The target was a bacterial helix-turn-helix protein, or possibly one domain of it. Its binding site was a largely helical surface near the C-terminal end of the sequence, where leucines lay among polar and charged residues.

Target sequence: MTLRDLRKSKGLSLGKLAELAGLSQKTVSDLEKKPPQKPRMKTLGKVADALGITADDLQGIVYPPKKKRGRGEQLEMPGEGSIFMTDVHVNRILRLIDNELEGLSQTLLEGLELVDDYPSIGRYMNMVTEDVDLLLEIKGLLQR

Starting antibody Fv: VH: EVQLVQSGAEVKKPGESLKISCKGSGYAFRNKIMHWVRQAPGQRLEWMGSIIVGSGSPAYNQKFKDRFVFSLDTSVSTAYLQISSLKAEDTAVYYCARSSILAFDYWGQGTTVTVSS VL: DIQMTQSPSSVSASVGDRVTITCSASQGISSRLNWYQQKPGKAPKLLIYHANILQSGVPSRFSGSGSGTDFTLTISSLQPEDFATYYCQYYYGTTSTFGGGTKLEIK

Backbone model:
């Protein structure tokens, strides 16, 4: 099911959905046809509320998951399975972690401003918080 | 390079009002939260509340919901704490502190307020 | 409302000693616990955030541990500049609660 399909199933024109969400028709049209690579929480919250669904559900409709072949994630091996890294590698990884934390922190600050008006973004904020907590755990381990 | 510079010490009488400034520099002012923290002589740190700089939305500790007002002038990267109807118990050092979602990483030098008759 | 309880309220120690300060939360706070150092007449300084991450520029003799409700700050070998008051803080984005402080004095 696409966003367009969902909108039509609720009997909404593009213009009416944009009106209910407080967004331009172009913004809603782009979300259906060529969504921005990084979703804005305010836009997702407004459209989700206008459709009567959660922001998580909307995100899954607009950004459907690709077929996965495993997560590609790193597992941190306790003690015995430690990854050996040089100081140069550790320092580079710490800078990358700090850059990501800054961006995620800004995303959470934006969400804090909006969650009273758009409660449906709460699950997305929880997902961002989990990423923050994971990066902080990694950072703590790398600082020994 | 990040700095928070507060206005100077104040000596006041009960019933007067005052406004403390906290000017930030060396960072993108609107991307952070500004907090106010009080410390009475010999006492612990006491969180008074915060203001999200991007929206100007204040949040107050319930103890400080009356007589204390947080405000901003983003054109000069400055946060303000206004205290009205001063009491002797308002004698304290008042700090501003900026934060991300995680921690208060930079603090102002503090503003000493003395309220006495 | 989350309450933070620090202990001891004061401790006397000598240069070179190992000191441990504790902080307890009235309910689980995950690892959302920070530590600050405050010297007389000065603003607090962030030492540790997220229970165990050293702030940039903080000496490695400082370390933090714990999660949930019980947290510790450890100074492995006291230096003369470490005599100060130490505060724990619960904080994640919106509200904050400080502990009562622990004054570390020279013996």
């Amino acid at each position: 099911m696409t966003l367009r399909d969902l909108r039509k199933s609720k009997g909404l024109s593009l213009g009416k959905l944009a009106e209910l969400a407080g967004l331009s028709q172009k913004t809603v049209s782009d979300l259906e046809k060529k969504p921005p690579q990084k979703p804005r929480m305010k836009t997702l919250g407004k459209v989700a509320d206008a459709l009567g669904i959660t922001a998580d559900d909307l995100q899954g409709i607009v950004y459907p998951p690709k077929k996965k072949r495993g997560r590609g994630e790193q597992l941190e091996m306790p003690g015995e399975g430690s990854i050996f890294m040089t100081d140069v590698h550790v320092n580079r990884i710490l800078r990358l972690i700090d850059n990501e934390l800054e961006g995620l922190s800004q995303t959470l600050l934006e969400g804090l401003e909006l969650v009273d008006d758009y409660p449906s973004i709460g699950r997305y904020m929880n997902m961002v918080t989990e990423d923050v907590d994971l990066l902080l755990e990694i950072k703590g381990l790398l600082q020994r | 390079e990040v700095q928070l510079v507060q206005s100077g010490a104040e000596v006041k009488k009960p019933g007067e009002s005052l406004k403390i400034s906290c000017k930030g520099s060396g960072y993108a002012f609107r991307n952070k939260i500004m907090h106010w923290v009080r410390q009475a002589p010999g006492q612990r740190l006491e969180w008074m509340g915060s203001i999200i700089v991007g929206s100007g939305s204040p949040a107050y500790n319930q103890k400080f919901k009356d007589r204390f007002v947080f405000s901003l002038d983003t054109s000069v990267s400055t946060a303000y704490l206004q205290i009205s109807s001063l009491k002797a118990e308002d004698t304290a050092v008042y700090y501003c502190a900026r934060s991300s979602i995680l921690a208060f990483d930079y603090w102002g030098q503090g503003t000493t307020v003395t309220v006495s008759s | 409302d989350i309450q933070m309880t620090q202990s001891p309220s004061s401790v006397s120690a000598s240069v070179g000693d190992r000191v441990t300060i504790t902080c307890s939360a009235s309910q689980g706070i995950s690892s959302r616990l920070n530590w600050y150092q405050q010297k007389p007449g000065k603003a607090p300084k962030l030492l540790i955030y997220h229970a165990n991450i050293l702030q940039s520029g903080v000496p490695s003799r400082f370390s933090g541990s714990g999660s949930g409700t019980d947290f510790t700050l450890t100074i492995s070998s006291l230096q003369p500049e470490d005599f100060a008051t130490y505060y724990c803080q619960y904080y994640y984005g919106t509200t904050s609660t400080f502990g009562g402080g622990t004054k570390l004095e020279i013996k």

All complex structures were predictions, and each effect on binding was computed from them rather than measured. Numbering runs sequentially along each chain; antibody residues carry the prefix VH or VL, and unprefixed residues belong to the target. The starting Fv served as the first working design.

## Mutant 1: VL T94E

VL T94, in CDR-L3, only grazed the target's L112. Replacing it with glutamate made the modelled interface deteriorate sharply. No reliable pose emerged, though a charge beside leucine may have been unfavorable. Threonine stayed.

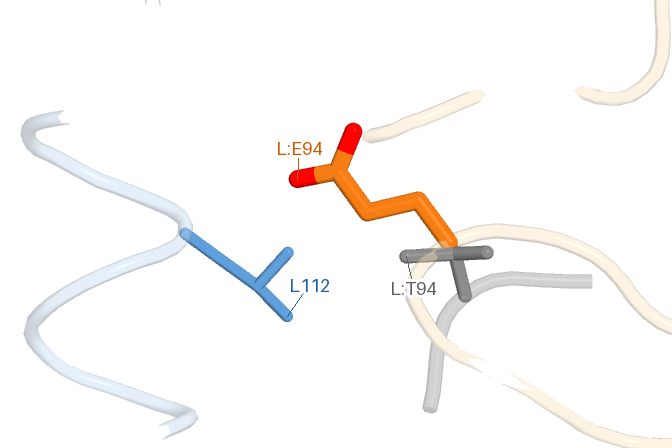
VL T94E beside L112, with the old side chain gray, the new one orange and the target residue blue. Dashes in these pictures mark polar contacts in a single prediction; the text counts only contacts that most of the models share.

## Mutant 2: VH I33K and L102F, VL Y49D and L54R

VH I33 in CDR-H1 lay against L109, and VH L102 in CDR-H3 against L136. Framework residue VL Y49 hydrogen-bonded to K139, as did the backbone of VL L54, in CDR-L2, to Q143. With all four replaced, the modelled interface deteriorated severely, and the mutant was dropped. The antibody could not be placed with confidence. New charges near the leucines were a plausible cause, but no single substitution could be blamed.

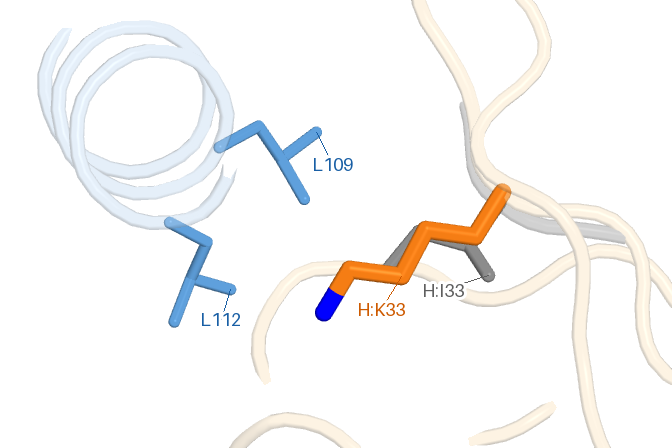
VH I33K, overlaid on the earlier pose, with target L109 and L112.

## Mutant 3: VH I101R, VL N52G

VH I101 in CDR-H3 touched S105 and L108, its backbone hydrogen-bonding to S105, while VL N52 in CDR-L2 scarcely reached G140. This pair of substitutions caused a large deterioration in the modelled interface and was discarded. The pose was uncertain. Arginine may have suited the nonpolar surface poorly, or glycine may have loosened its loop.

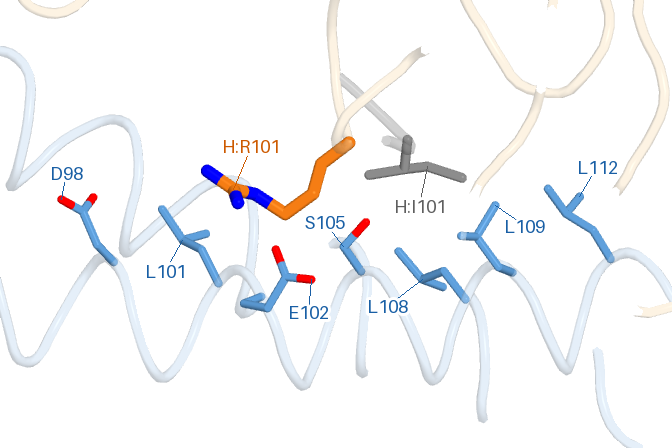
VH I101R, overlaid on the earlier pose, with target residues including S105, L108 and L109.

## Mutant 4: VH N31K and I33L, VL L54S and G93L

In CDR-H1, VH N31 rested on Q106 and VH I33 on L109. VL L54 bonded to Q143 through its backbone, and VL G93 in CDR-L3 just brushed L112. The modelled interface improved, and all four substitutions entered the working design.

VH K31 added a backbone hydrogen bond to Q106, and VL L93 packed against L108 and L112, while VH L33 and VL S54 preserved their predecessors' contacts. Elsewhere, VH S55 bonded to E113, VH I101 reached L109 and VL I53 reached G140. Fuller coverage of the leucines probably helped, although the substitutions were not tested separately.

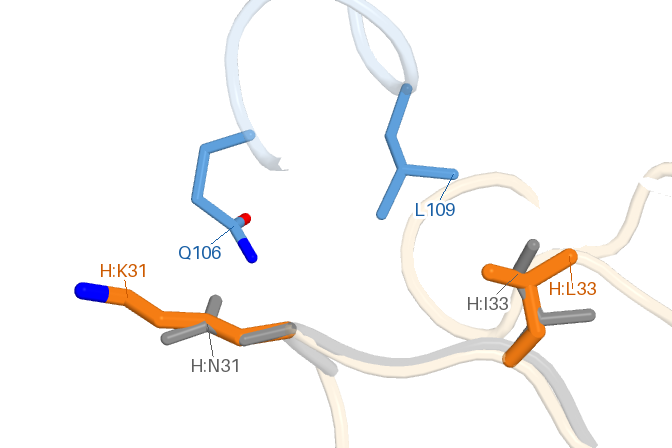
VH N31K and I33L with target Q106 and L109, the old binder overlaid on the new pose.

## Mutant 5: VH L33V, VL R32P

VH L33 contacted L109, and VL R32 in CDR-L1 formed a salt bridge with D133. The modelled interface deteriorated greatly, so both residues were retained. No trustworthy pose was found. Valine's shorter reach, the missing positive charge or proline's constraint on the loop could each have contributed.

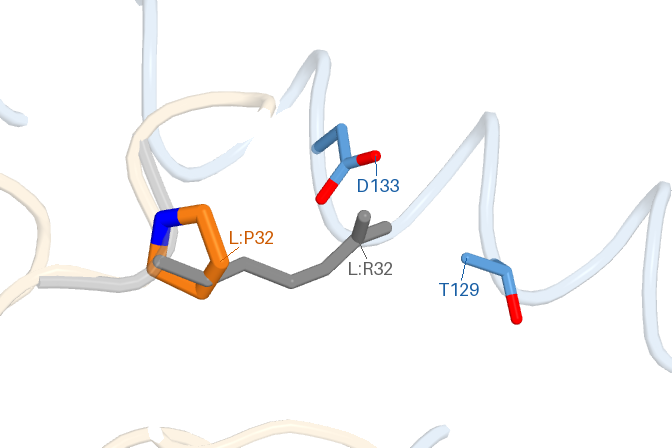
VL R32P, overlaid on the earlier pose, with target T129 and D133.

## Mutant 6: VH L33F, VL Y49N

These substitutions enlarged the side chain facing L109 and shortened the one bonding to K139. A steep deterioration of the modelled interface ruled them out. With no dependable pose, the cause remained open: phenylalanine may have been too bulky, or asparagine too short.

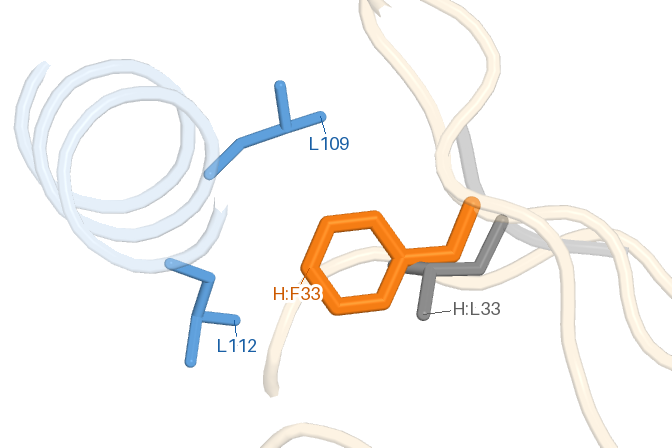
VH L33F with target L109 and L112.

## Mutant 7: VH S57K

VH S57 in CDR-H2 made only glancing contact with E113. Lysine here improved the modelled interface and was carried forward. It formed a salt bridge with D116 and a hydrogen bond to the backbone of L112. A long, positive side chain apparently suited this acidic edge well enough to outweigh the loss of hydrogen bonds from VH S55 to E113 and from VL Y92 to T129.

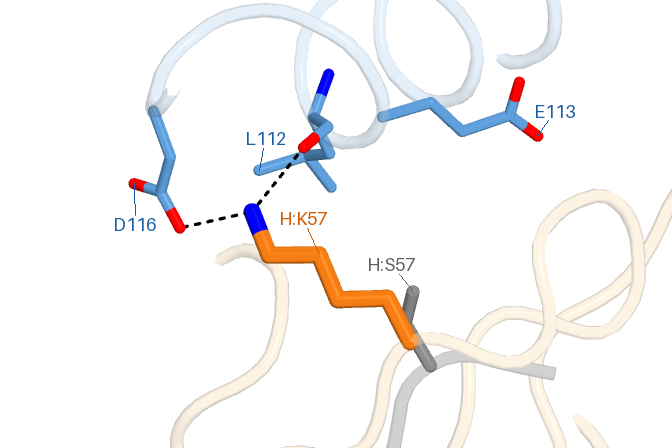
VH S57K with target L112, E113 and D116.

## Mutant 8: VL Y49W and Y92P

VL Y49 bonded to K139, and VL Y92 in CDR-L3 leaned on T129. Without these tyrosines the modelled interface deteriorated markedly, and the working design stood. VL W49 lay against L136 but lacked the bond to K139, and VL P92 held no stable contact. VH L102 also lost L136, VL I53 lost G140 and VL S54 lost its bond to Q143, suggesting that the disturbance had spread.

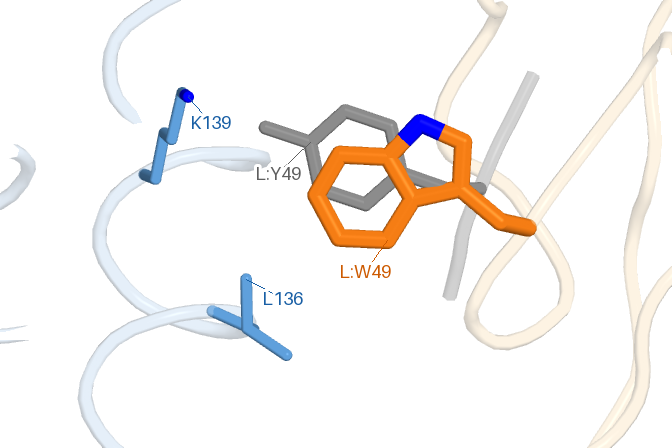
VL Y49W with target L136 and K139.

## Mutant 9: VH I52L, VL S54R

VH I52 in CDR-H2 sat against L112 and E113, while VL S54 made its backbone bond to Q143. Together the substitutions improved the modelled interface, giving a new working design.

VH L52 kept the same partners. VL R54 retained the backbone bond, packed against Q143 and hydrogen-bonded to the backbone of R144. VH G54 and VH S55 gained hydrogen bonds to E113, although VH S55 lost its packing there and VH K57 its bond to L112. Arginine's reach toward the target's C-terminus, a better-seated CDR-H2, or both could explain the gain.

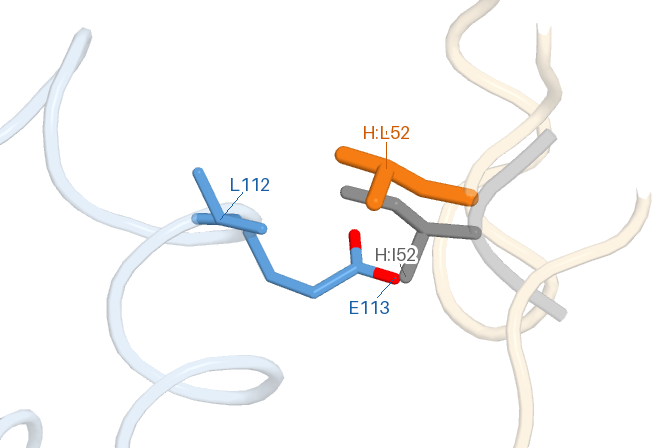
VH I52L with target L112 and E113.

## Mutant 10: VH L52Y, VL R54Y

Tyrosines replaced VH L52, which touched L112 and E113, and VL R54, which held Q143 and R144. The modelled interface deteriorated, and neither was kept. VH Y52 engaged Q106 and L109 instead, and the CDR-H2 backbone bonds to E113 disappeared. VL Y54 held Q143 but not R144. The new contacts seemingly did not repay these losses.

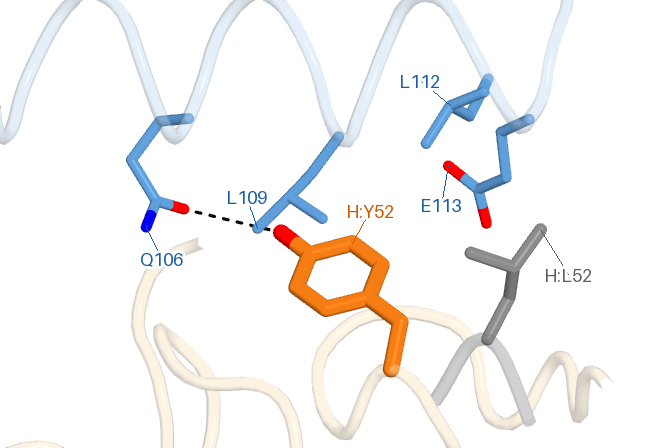
VH L52Y with target Q106, L109, L112 and E113.

## Mutant 11: VL Y49D

The tyrosine bonding to K139 was now changed alone. Aspartate made the modelled interface deteriorate and was rejected. Despite its complementary charge, it found no lasting target contact, probably because it was too short to reach the lysine. VL R54 also stopped packing against Q143.

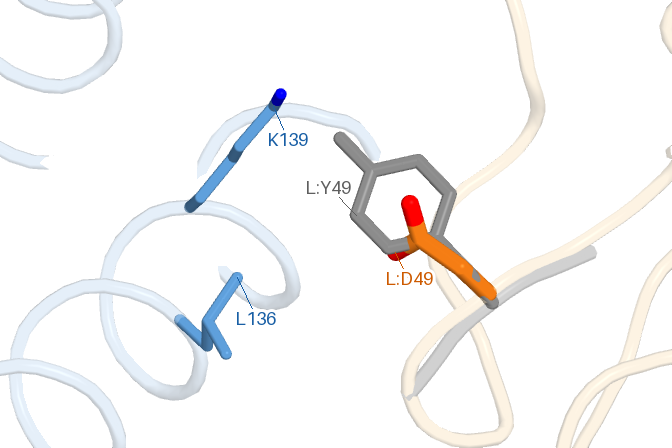
VL Y49D with target L136 and K139.

## Mutant 12: VH L33S, S100I and I101L, VL I53Y

VH L33 touched L109, the VH S100 backbone bonded to S105, and VH I101 covered L108 and L109. VL I53 in CDR-L2 contacted L136, K139 and G140. The modelled interface deteriorated badly, and the set was discarded.

The antibody took a different pose, with VH I100 on Y118, VH L101 among T107, E110, L114 and Y124, and VL Y53 on P119 and S120. VH S33 had no consistent partner. Altering several nonpolar anchors at once probably undid the original fit.

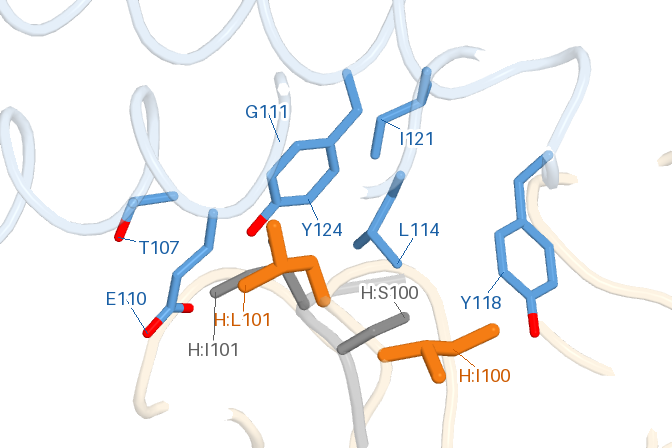
VH I101L and S100I with target residues including L114, Y118 and Y124, the old binder overlaid on the new pose.

## Mutant 13: VL I53D

VL I53 spanned L136, K139 and G140. Aspartate alone produced a large deterioration of the modelled interface, so isoleucine remained. VL D53 merely skimmed L136 and G140, and VL R54 lost its packing against Q143, though VL H50 gained contacts with D133. This spot appeared to need nonpolar bulk more than a charge opposite K139.

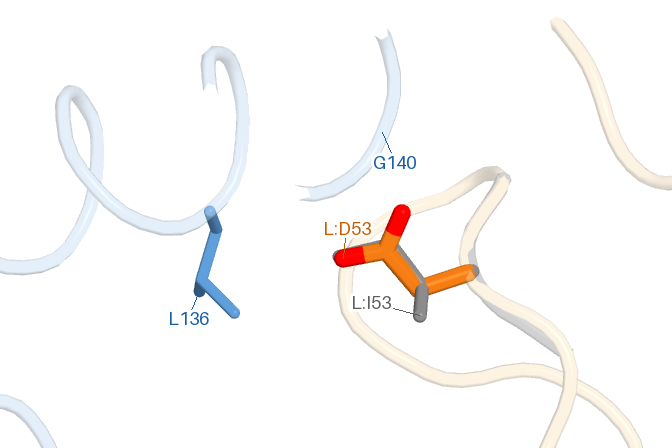
VL I53D with target L136 and G140, the old binder overlaid on the new pose.

## Mutant 14: VH L33Y

When the leucine resting on L109 became tyrosine, the modelled interface deteriorated sharply, and the working design was unchanged. VH Y33 touched both L109 and L112, while VH I101 lost L109 and gained V132. These contacts did not readily explain so large an effect, though the ring may have crowded CDR-H3.

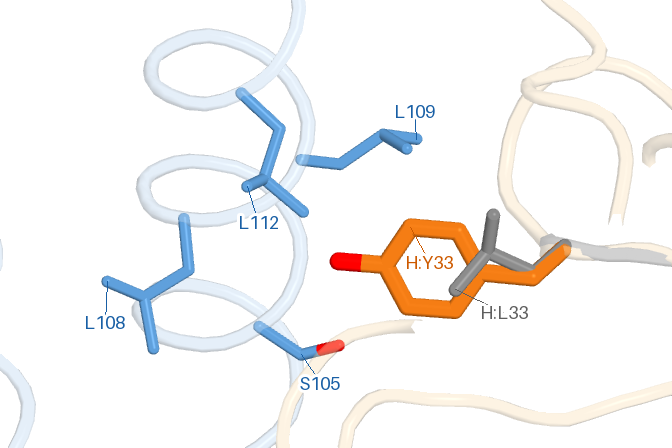
VH L33Y with target S105, L108, L109 and L112, the old binder overlaid on the new pose.

## Mutant 15: VH S100I, VL R54L

VH S100 in CDR-H3 bonded through its backbone to S105, and VL R54 engaged Q143 and R144. The modelled interface deteriorated, and the pair was set aside. VH I100 lay against S105 and Q106 without that hydrogen bond, and VL L54 kept only the backbone bond to Q143. The salt bridge from VH K32 to E102 vanished, as did packing of VH I101 on L109 and VL I53 on G140. Trading polar contacts for nonpolar bulk was a likely cost.

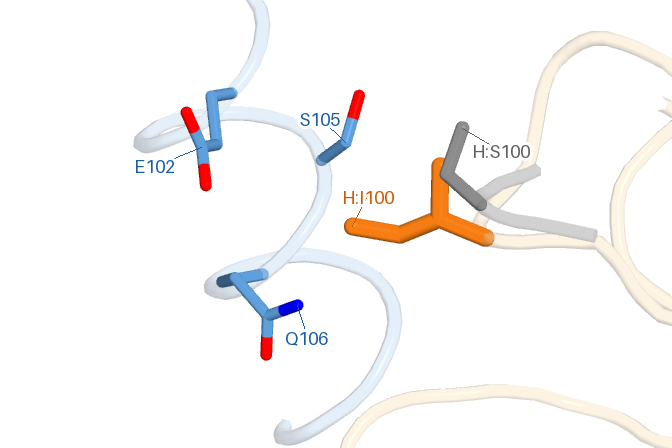
VH S100I with target E102, S105 and Q106.

## The resulting design and its lessons

Mutant 9 was the best design overall, with a modelled interface greatly improved over the start. It carried VH N31K, I33L, I52L and S57K, together with VL L54R and G93L.

Final sequence: VH: EVQLVQSGAEVKKPGESLKISCKGSGYAFRKKLMHWVRQAPGQRLEWMGSILVGSGKPAYNQKFKDRFVFSLDTSVSTAYLQISSLKAEDTAVYYCARSSILAFDYWGQGTTVTVSS VL: DIQMTQSPSSVSASVGDRVTITCSASQGISSRLNWYQQKPGKAPKLLIYHANIRQSGVPSRFSGSGSGTDFTLTISSLQPEDFATYYCQYYYLTTSTFGGGTKLEIK

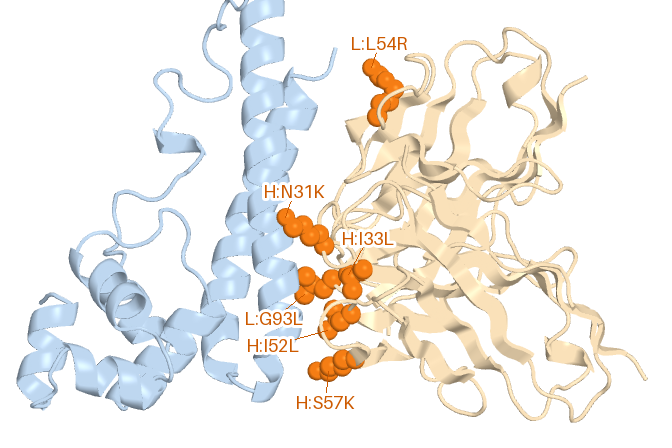
The final complex, with the target pale blue, the binder pale orange and side chains that differ from the start as orange spheres.

The predictions favored aliphatic side chains over the target's leucines: VH L33 and VH I101 at L109, the latter also at L108, VH L52 and VL L93 at L112, and VH L102 and VL I53 at L136. Around this core, they favored long basic residues facing acidic ones, most clearly VH K57 at D116, alongside VH K32 at E102 and VL R32 at D133. Hydrogen bonds completed the preferred interface, from VL Y49 to K139, VL R54 to Q143 and R144, and the VH loop backbones to S105, Q106 and E113.

Single substitutions argued against tyrosine at VH 33 and against acidic residues at VL 49, 53 and 94, even where a target lysine lay nearby. Prolines in the VL contact loops and positive charges at VH 33 or 101 also fared poorly in the models, but were tried only in combination, so the case for avoiding them was less certain.